Side-chain replacements in a nanobody against an Fe2OG dioxygenase domain-containing protein

The target is an Fe2OG dioxygenase domain-containing protein from Pseudomonadota: MFLHIQDVLTADEVAFFRQKLWAADAPWVDGARSAGGQAVHQKNNLQLAQASELSAQLQGLVKAALNRNALFFSAALPRRIYNPLFNKYGDGANFYGNHVDSAVMHSRADNCWVRSDLSCTLFLTPPEDYDGGELVIAEALGEKRIKLPAGNMILYPSSTVHQVAPVTRGHRVSSFFWVESMVRGLEQRQLLFDMDMALLKLRQTHGDTDPSAIALSGTYHNLLRMWADV

The starting binder is a nanobody, numbered sequentially rather than by an antibody scheme: DVQLVESGGGLVQAGGSLRLSCAASGFTFSDSYMYWGRQAPGKGREWVSFINSDGGVKAYASSVKGRFTISRDNAKNTLYLQMNNLKPEDTALYYCAKVGEFYTPLGLDSWGQGTQVTVSS

This is the structural model for those sequences.
Amino acid sequence: MFLHIQDVLTADEVAFFRQKLWAADAPWVDGARSAGGQAVHQKNNLQLAQASELSAQLQGLVKAALNRNALFFSAALPRRIYNPLFNKYGDGANFYGNHVDSAVMHSRADNCWVRSDLSCTLFLTPPEDYDGGELVIAEALGEKRIKLPAGNMILYPSSTVHQVAPVTRGHRVSSFFWVESMVRGLEQRQLLFDMDMALLKLRQTHGDTDPSAIALSGTYHNLLRMWADV
Amino acid sequence: DVQLVESGGGLVQAGGSLRLSCAASGFTFSDSYMYWGRQAPGKGREWVSFINSDGGVKAYASSVKGRFTISRDNAKNTLYLQMNNLKPEDTALYYCAKVGEFYTPLGLDSWGQGTQVTVSS
């Protein structure tokens, strides 16, 4: 599942993130310090220091935004979310070569292990403010290039080979994190999402009290009970 | 145990104003991010407004921006929602909620029992 989720952050929230992350005293550090294995040699960016007070504040704001996003919940069925991290590409630190994310990661912030079922990139820089910097996703029949408006997010399977194309002007700032889903099975998670989207259309057409909409909502929740692991 | 008690709801005519309050206890309010949500009859829950721990960041759903103002008093452990220029579509049960330390799906955050707001034409 590749899903563009619009307006995860409001414009006022985007402005706050930009004010803090572009500040001269923002604690940007070498991104290679967090890379594992082969990624250490392919990763050339800056990352916000995870132990900083700013990182903790901004993580909280991202989590709050996700908590109020019904489309994110329907698509991801999140059990755990790896503490949102922040990166910056530009100047001499401007790319990330092709890689696949680690399957299991330790969150120091939450002192727990998180399985990476889904990867999220929340864009914080308007696309007109930088050149290059697309998230490039390899597919069987070609590639997708993704460069979203500030406040928008892309959700994609963590098993996906991807890169960040070189930033050749300006700076690209984003939040990135992983989701452990309640429903490990990619196909089961896709079926639940498709059913929930169809139910939304059914309710829009027939109203929330329609007996068929109520019955199918019950079926959705019973499938979720059968497949979820919390 | 987290406790959230909403008050200030009632019946009001369109164009009117109400101020909601949420008394918080059982957690460190000044360290917590808070939001207001609402649920209209026969509808799902909708977030209304968000405020961070010191009030430096506020966010509003597009349907209420410019009409509603969220605020907090950390000395009194109280969250507020000033609602101006109320419309009939604002009729709902209003509740406050604490944003959890871990991601929690909609409906699993700690919240109060709610206060009813009814806006007549």

Every structure and binding effect described here is computed, and none has been measured.

What happens when the starting binder takes Tyr103→Ser and Leu106→Asp? Predicted affinity decreases sharply. In the original CDR3 loop, Tyr103 hydrogen-bonds to the backbone of target Leu66 and nestles among Leu66, Asn67, Phe72, Pro78 and Ile81, while binder Leu106 meets target Arg68 and Ala70. The mutant cannot be placed reliably, but small polar side chains probably cover this largely nonpolar surface poorly. The start remains the incumbent, the best design so far.

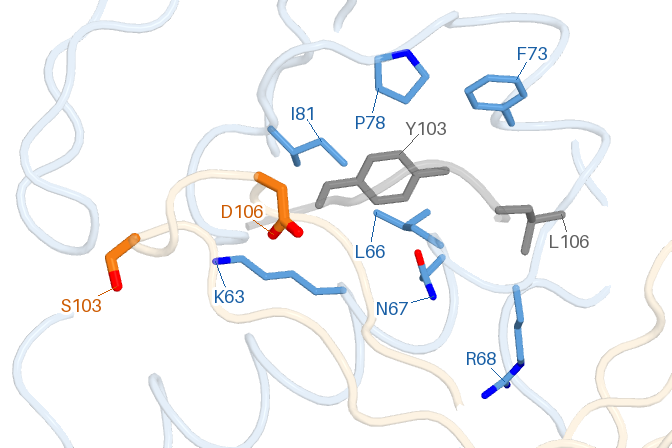
Tyr103→Ser and Leu106→Asp overlaid on the incumbent's pose near target Leu66, Arg68 and Ile81, with old side chains gray, new ones orange and target residues blue. The close-ups each come from a single predicted structure, whose polar contacts are dashed; only those that persist from model to model count as bonds in the text.

How does the binder respond to Tyr35→Asn in CDR1 and Ala59→Pro in CDR2? It becomes a poorer predicted binder, and neither replacement is kept. Tyr35 only grazes target Asn67, and Ala59 rests against target Glu13. Proline might strain the backbone, or losing the tyrosine ring might loosen the nanobody's own packing, but the mutant's placement is too uncertain to tell.

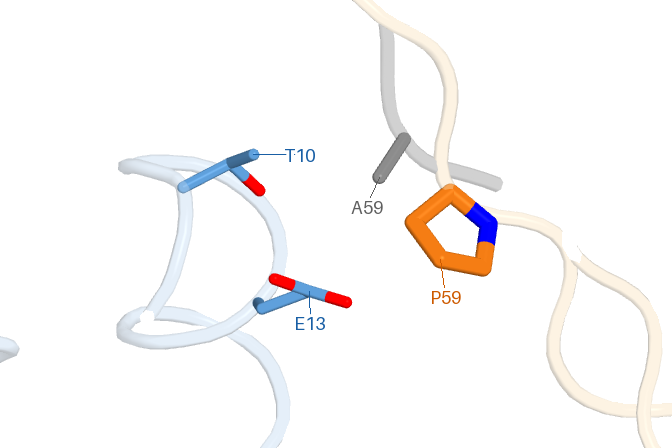
Ala59→Pro beside target Thr10 and Glu13.

What do Tyr33→Leu in CDR1 and Pro105→Tyr in CDR3 do together? They bring a large predicted loss, so the incumbent stands. Tyr33 hydrogen-bonds to the backbone of target Gln57 and lies against Gly60 and Leu61, while Pro105 touches target Phe73. No dependable complex emerges for the mutant. Exchanging a compact, rigid proline for a bulky ring may disturb CDR3, though the pair does not isolate that effect.

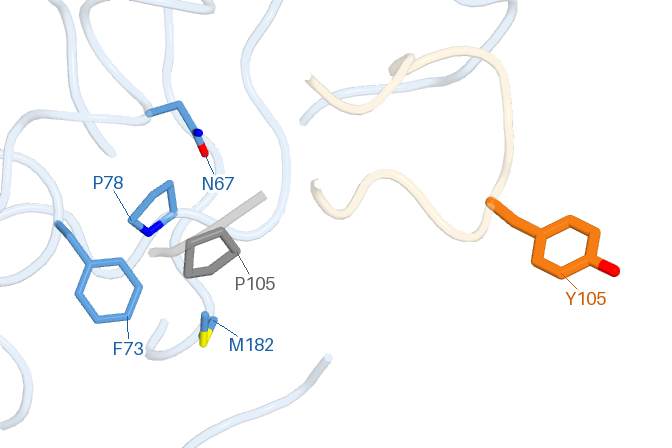
Pro105→Tyr superimposed on the incumbent's pose, with target Asn67, Phe73 and Pro78.

How do two threonines fare, Val57→Thr in CDR2 and Leu106→Thr in CDR3? The mutant is a far poorer predicted binder and is set aside. Val57 contacts target Phe16, and Leu106 leans on target Arg68 and Ala70. The new contacts are uncertain, but each threonine puts a hydroxyl where there was only hydrocarbon, and burying it without a partner could be costly.

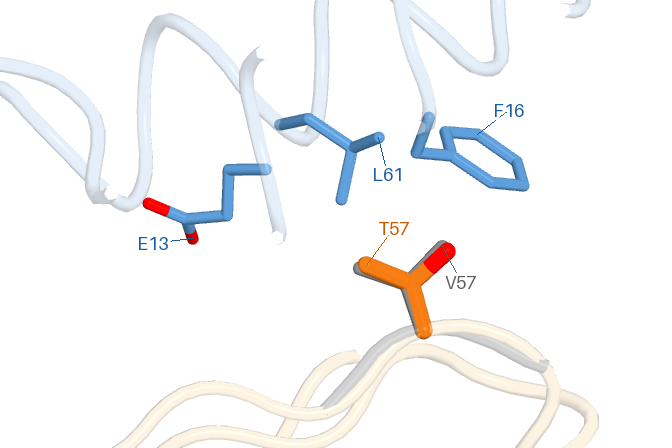
Val57→Thr laid onto the incumbent's pose near target Glu13, Phe16 and Leu61.

What follows from Tyr33→Asp with Gly56→Glu in CDR2? Predicted affinity decreases steeply, and the start is retained. Gly56 only brushes target Phe16, whereas Tyr33 covers target Gly60 and Leu61. With no trustworthy placement of the mutant, one inference is that a short, charged aspartate suits this nonpolar stretch of helix poorly. The glutamate's share cannot be read from this pair.

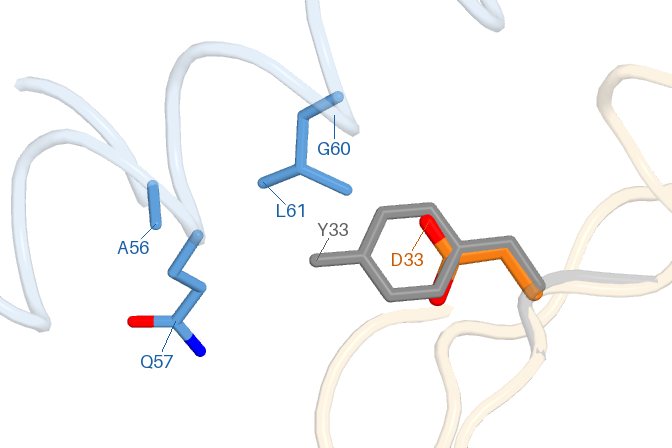
Tyr33→Asp overlaid on the incumbent's pose beside target Gln57, Gly60 and Leu61.

And if Tyr33→Asp comes with Asn52→Ser in CDR2? The predicted loss is again large, leaving the incumbent unchanged. Asn52 makes only glancing contact with target Gln57 and Leu61, so it has little direct interaction to lose. This mutant also lacks a reliable arrangement, and suspicion falls on the aspartate it shares with the previous one.

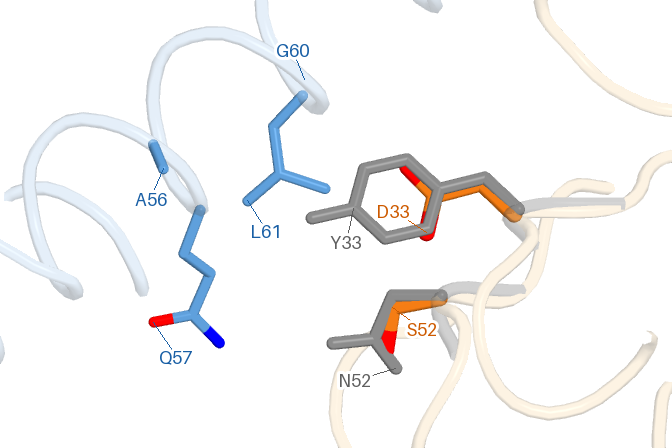
Tyr33→Asp and Asn52→Ser set on the incumbent's pose, with target Gln57, Gly60 and Leu61.

What is the effect of Lys58→Asn in CDR2 together with Tyr103→Trp? A large predicted loss rules the pair out. Lys58 scarcely reaches target Asp12, while Tyr103 is surrounded by target residues. Tryptophan is still aromatic, but it is wider and holds its hydrogen-bond donor elsewhere, so it may not fit the same pocket. Its actual position is unresolved.

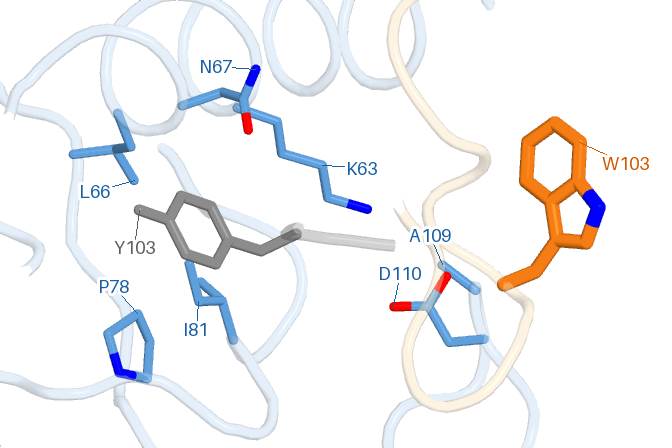
Tyr103→Trp superimposed on the incumbent's pose among target Leu66, Asn67, Pro78 and Ile81.

Where do Tyr35→Trp and Ala59→Asn lead? They give a much poorer predicted binder, which is dropped. Both enlarge a side chain, one at the fringe of target Asn67 and the other against target Glu13. Crowding is possible, but the original contacts are modest and the new ones unknown, so they do not explain a loss this large.

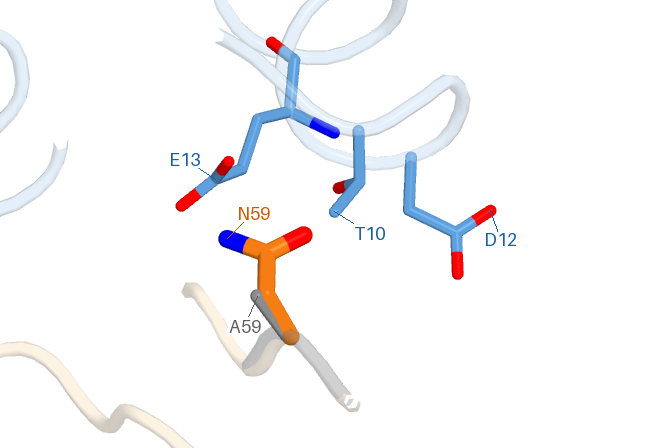
Ala59→Asn laid onto the incumbent's pose near target Thr10, Asp12 and Glu13.

What comes of Asp31→Lys in CDR1 with Val57→Leu? Predicted affinity increases greatly, and this mutant becomes the incumbent. Where valine touched only target Phe16, leucine reaches Glu13, Phe16 and Leu61, spanning two target helices. Its extra carbon plausibly fills the space between them. Binder position 31 has no persistent target contact before or after, so leucine is the likelier contributor, although the charge reversal may also matter.

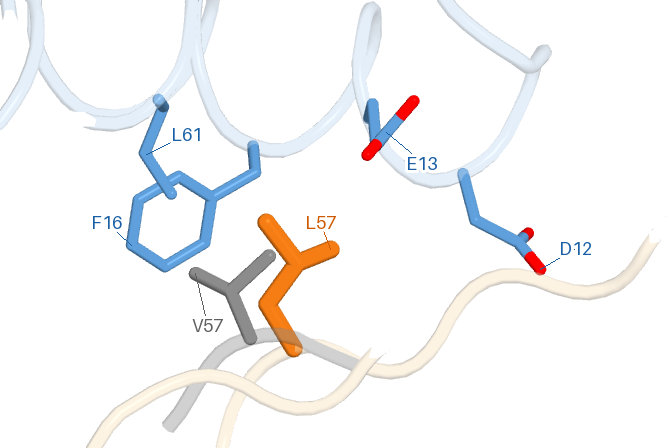
Val57→Leu with target Glu13, Phe16 and Leu61.

How does this incumbent take Leu57→Ile and Tyr103→Val? It suffers a large predicted loss, and both replacements are discarded. The mutant has no well-defined position on the target. Isoleucine branches nearer the backbone than leucine and may not span target Phe16 and Leu61 as well, while valine is probably too short to fill the tyrosine's place among target Leu66, Phe72, Pro78 and Ile81.

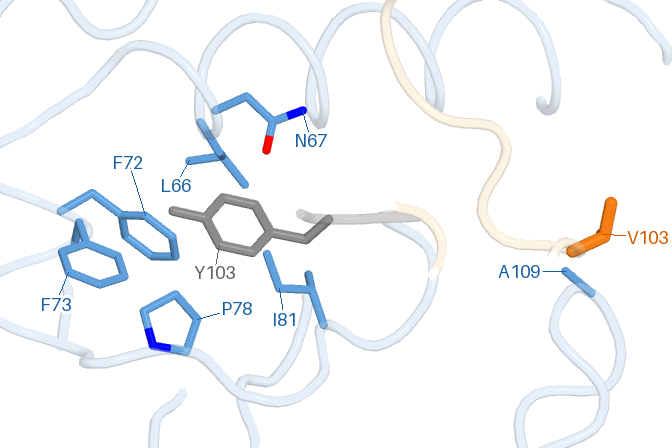
Tyr103→Val overlaid on the incumbent's pose among target Leu66, Phe72, Pro78 and Ile81.

What about Tyr103→Phe paired with Leu106→Gly? Predicted affinity decreases sharply, so the incumbent stays. Phenylalanine keeps the ring and loses only the hydroxyl. In this incumbent, however, Tyr103 shows no hydrogen bond to target Leu66 and binder Leu106 has no lasting contact, so contacts do not explain the result. The mutant cannot be positioned with confidence; the hydroxyl may still matter, or glycine may make CDR3 too flexible.

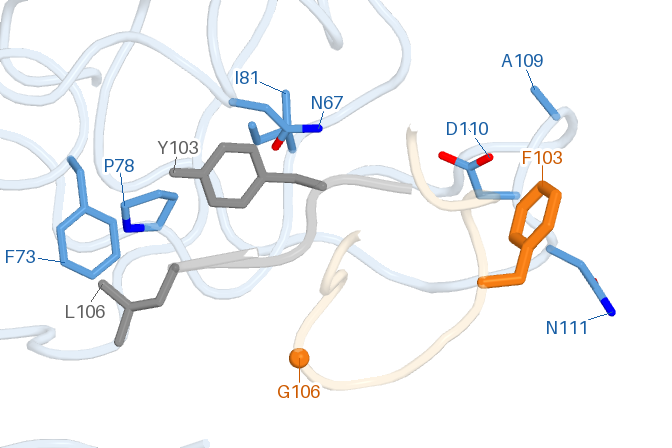
Tyr103→Phe and Leu106→Gly set on the incumbent's pose near target Asn67, Phe73, Pro78 and Ile81.

What happens when Tyr33→Leu is combined with Gly56→Glu? The result is a predicted gain, and both are carried forward in a new incumbent. Leu33 gives up the hydrogen bond to target Gln57 but still covers Gly60 and Leu61. Glu56, replacing a glycine with no consistent contact, lies against target Phe16 and forms a salt bridge with Lys20, which plausibly supplies the gain. Each replacement appeared earlier in a losing mutant, so its companions and background evidently matter.

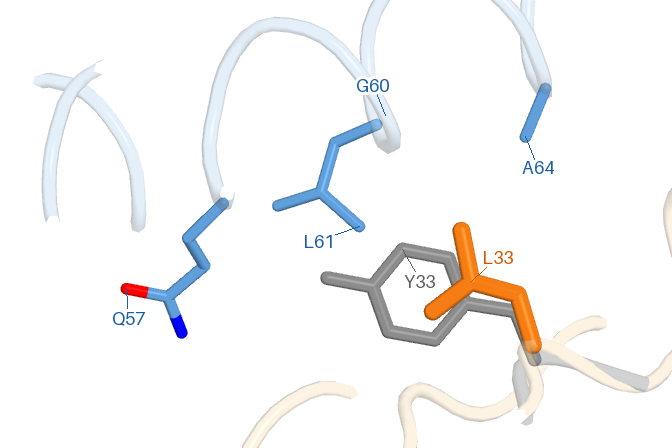
Tyr33→Leu beside target Gln57, Gly60, Leu61 and Ala64.

How do Phe50→Lys in CDR2 and Tyr103→Met compare with the incumbent? They make a far poorer predicted binder and are not adopted. Phe50 sits on target Leu61 and Ala64, an unpromising place to bury a charge. The incumbent's Tyr103 hydrogen-bonds to the backbone of target Leu66 and now touches Phe73 too. Methionine offers neither ring nor hydroxyl, so either replacement could be responsible, and no reliable complex distinguishes them.

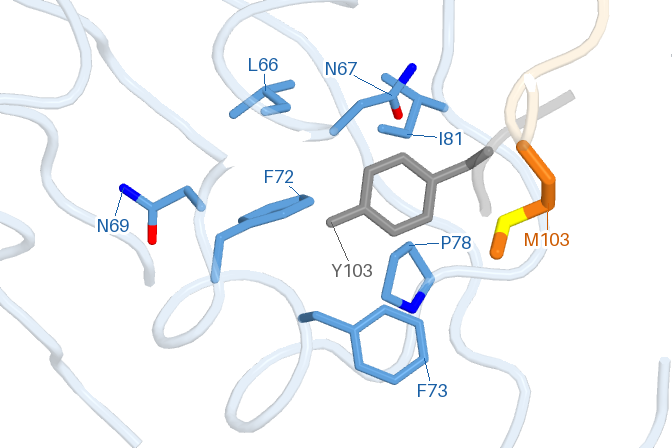
Tyr103→Met among target Leu66, Phe72, Phe73, Pro78 and Ile81.

What do two methionines do, Phe50→Met and Leu106→Met? Predicted affinity is essentially unchanged, and the incumbent keeps its place. Met50 holds on to target Leu61 and trades Ala64 for Glu13, while Met106 loses the leucine's contact with target Arg68. Unless opposing effects cancel, this suggests that position 50 accepts a flexible nonpolar side chain and that the contact at 106 is dispensable here.

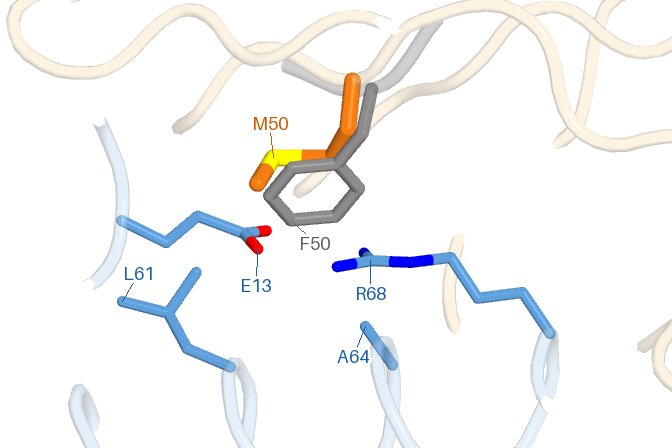
Phe50→Met with target Glu13, Leu61, Ala64 and Arg68.

What results from Leu57→Arg and Tyr103→Thr? The predicted loss is large, and neither is kept. Arginine might seem a match for target Glu13, but it also brings charge and length to the spot where leucine meets target Phe16 and Leu61. Threonine has a hydroxyl but lacks the tyrosine's reach toward target Leu66. Both explanations are tentative, since the mutant's placement is uncertain.

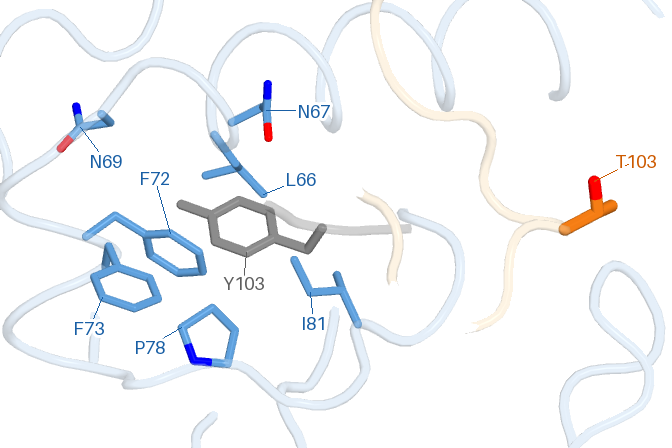
Tyr103→Thr superimposed on the incumbent's pose among target Leu66, Phe72, Pro78 and Ile81.

How does the binder fare with Leu33→Asp and, in CDR3, Glu101→Asp? Predicted affinity decreases, so the incumbent holds. Asp33 only skims target Gly60 and Leu61, which leucine covered. Asp101 makes marginal contact with target Lys63, where the incumbent's glutamate has no stable interaction. Lost nonpolar packing at position 33 is the likelier cause, in keeping with the earlier mutants carrying aspartate there.

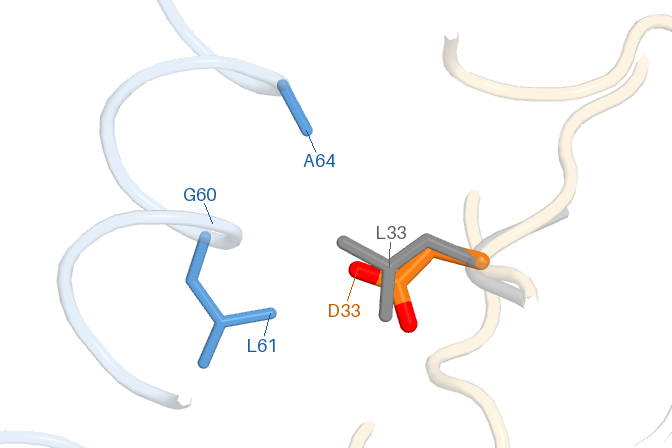
Leu33→Asp beside target Gly60, Leu61 and Ala64.

What is the outcome of Phe50→Tyr with Leu57→Tyr? This mutant is a much poorer predicted binder and is passed over. Phe50 and Leu57 both press against target Leu61, so enlarging both may crowd that shared surface and bury hydroxyls without partners. There is no dependable model of the new contacts to confirm this.

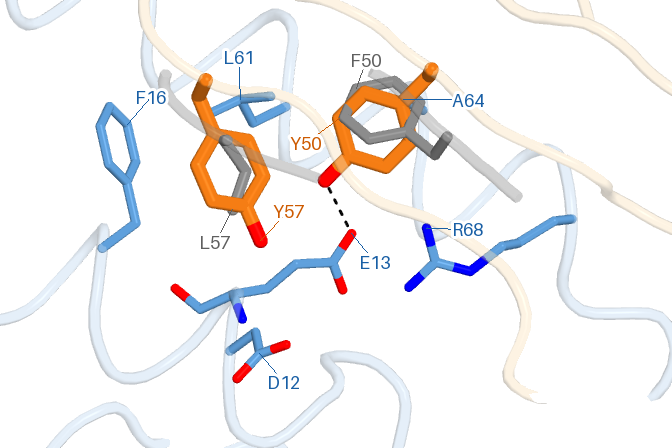
Phe50→Tyr and Leu57→Tyr near target Glu13, Phe16, Leu61 and Ala64.

The best design overall carries Asp31→Lys, Tyr33→Leu, Gly56→Glu and Val57→Leu. It is a far better predicted binder than the start, with a confidently modelled interface, and its sequence is: DVQLVESGGGLVQAGGSLRLSCAASGFTFSKSLMYWGRQAPGKGREWVSFINSDGELKAYASSVKGRFTISRDNAKNTLYLQMNNLKPEDTALYYCAKVGEFYTPLGLDSWGQGTQVTVSS

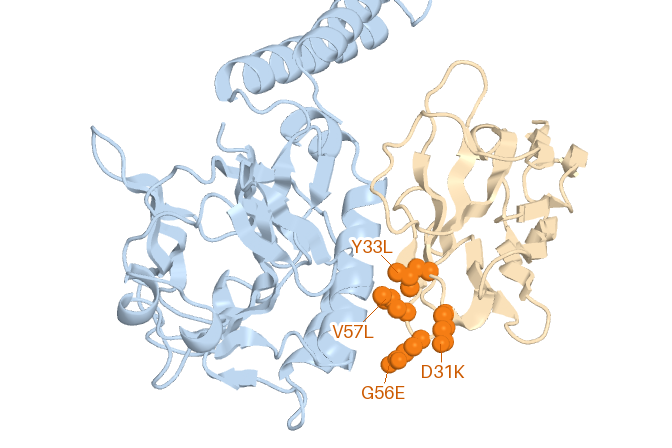
The whole final complex, with the target pale blue, the binder pale orange and the side chains that differ from the start as orange spheres.

Against this target, the predictions favor nonpolar side chains of suitable shape on the helical surface formed by target Phe16, Gly60, Leu61 and Ala64. In the binder, that means leucine at 57, leucine or tyrosine at 33, and phenylalanine or methionine at 50. Charges sit well where they find partners, as binder Glu56 does with target Lys20 and binder Lys65 with target Asp12.

In CDR3, the predictions favor keeping Tyr103, whose ring lies among target Leu66, Asn67, Phe72, Phe73, Pro78 and Ile81 and which hydrogen-bonds to the Leu66 backbone. Every mutant that replaces it shows a large predicted loss, though always alongside a second replacement. Binder Thr104 adds a backbone hydrogen bond to target Asn67, and binder Pro105 meets target Phe73. Elsewhere, binder Trp47 covers target Thr10 and Arg68.

The predictions argue against aspartate at binder position 33 and against polar, charged or bulkier residues at 50 and 57, and they give no support to changing Tyr35 or Ala59 or to putting glycine or polar residues at 106. Because all replacements come in pairs, these preferences for single positions remain inferences.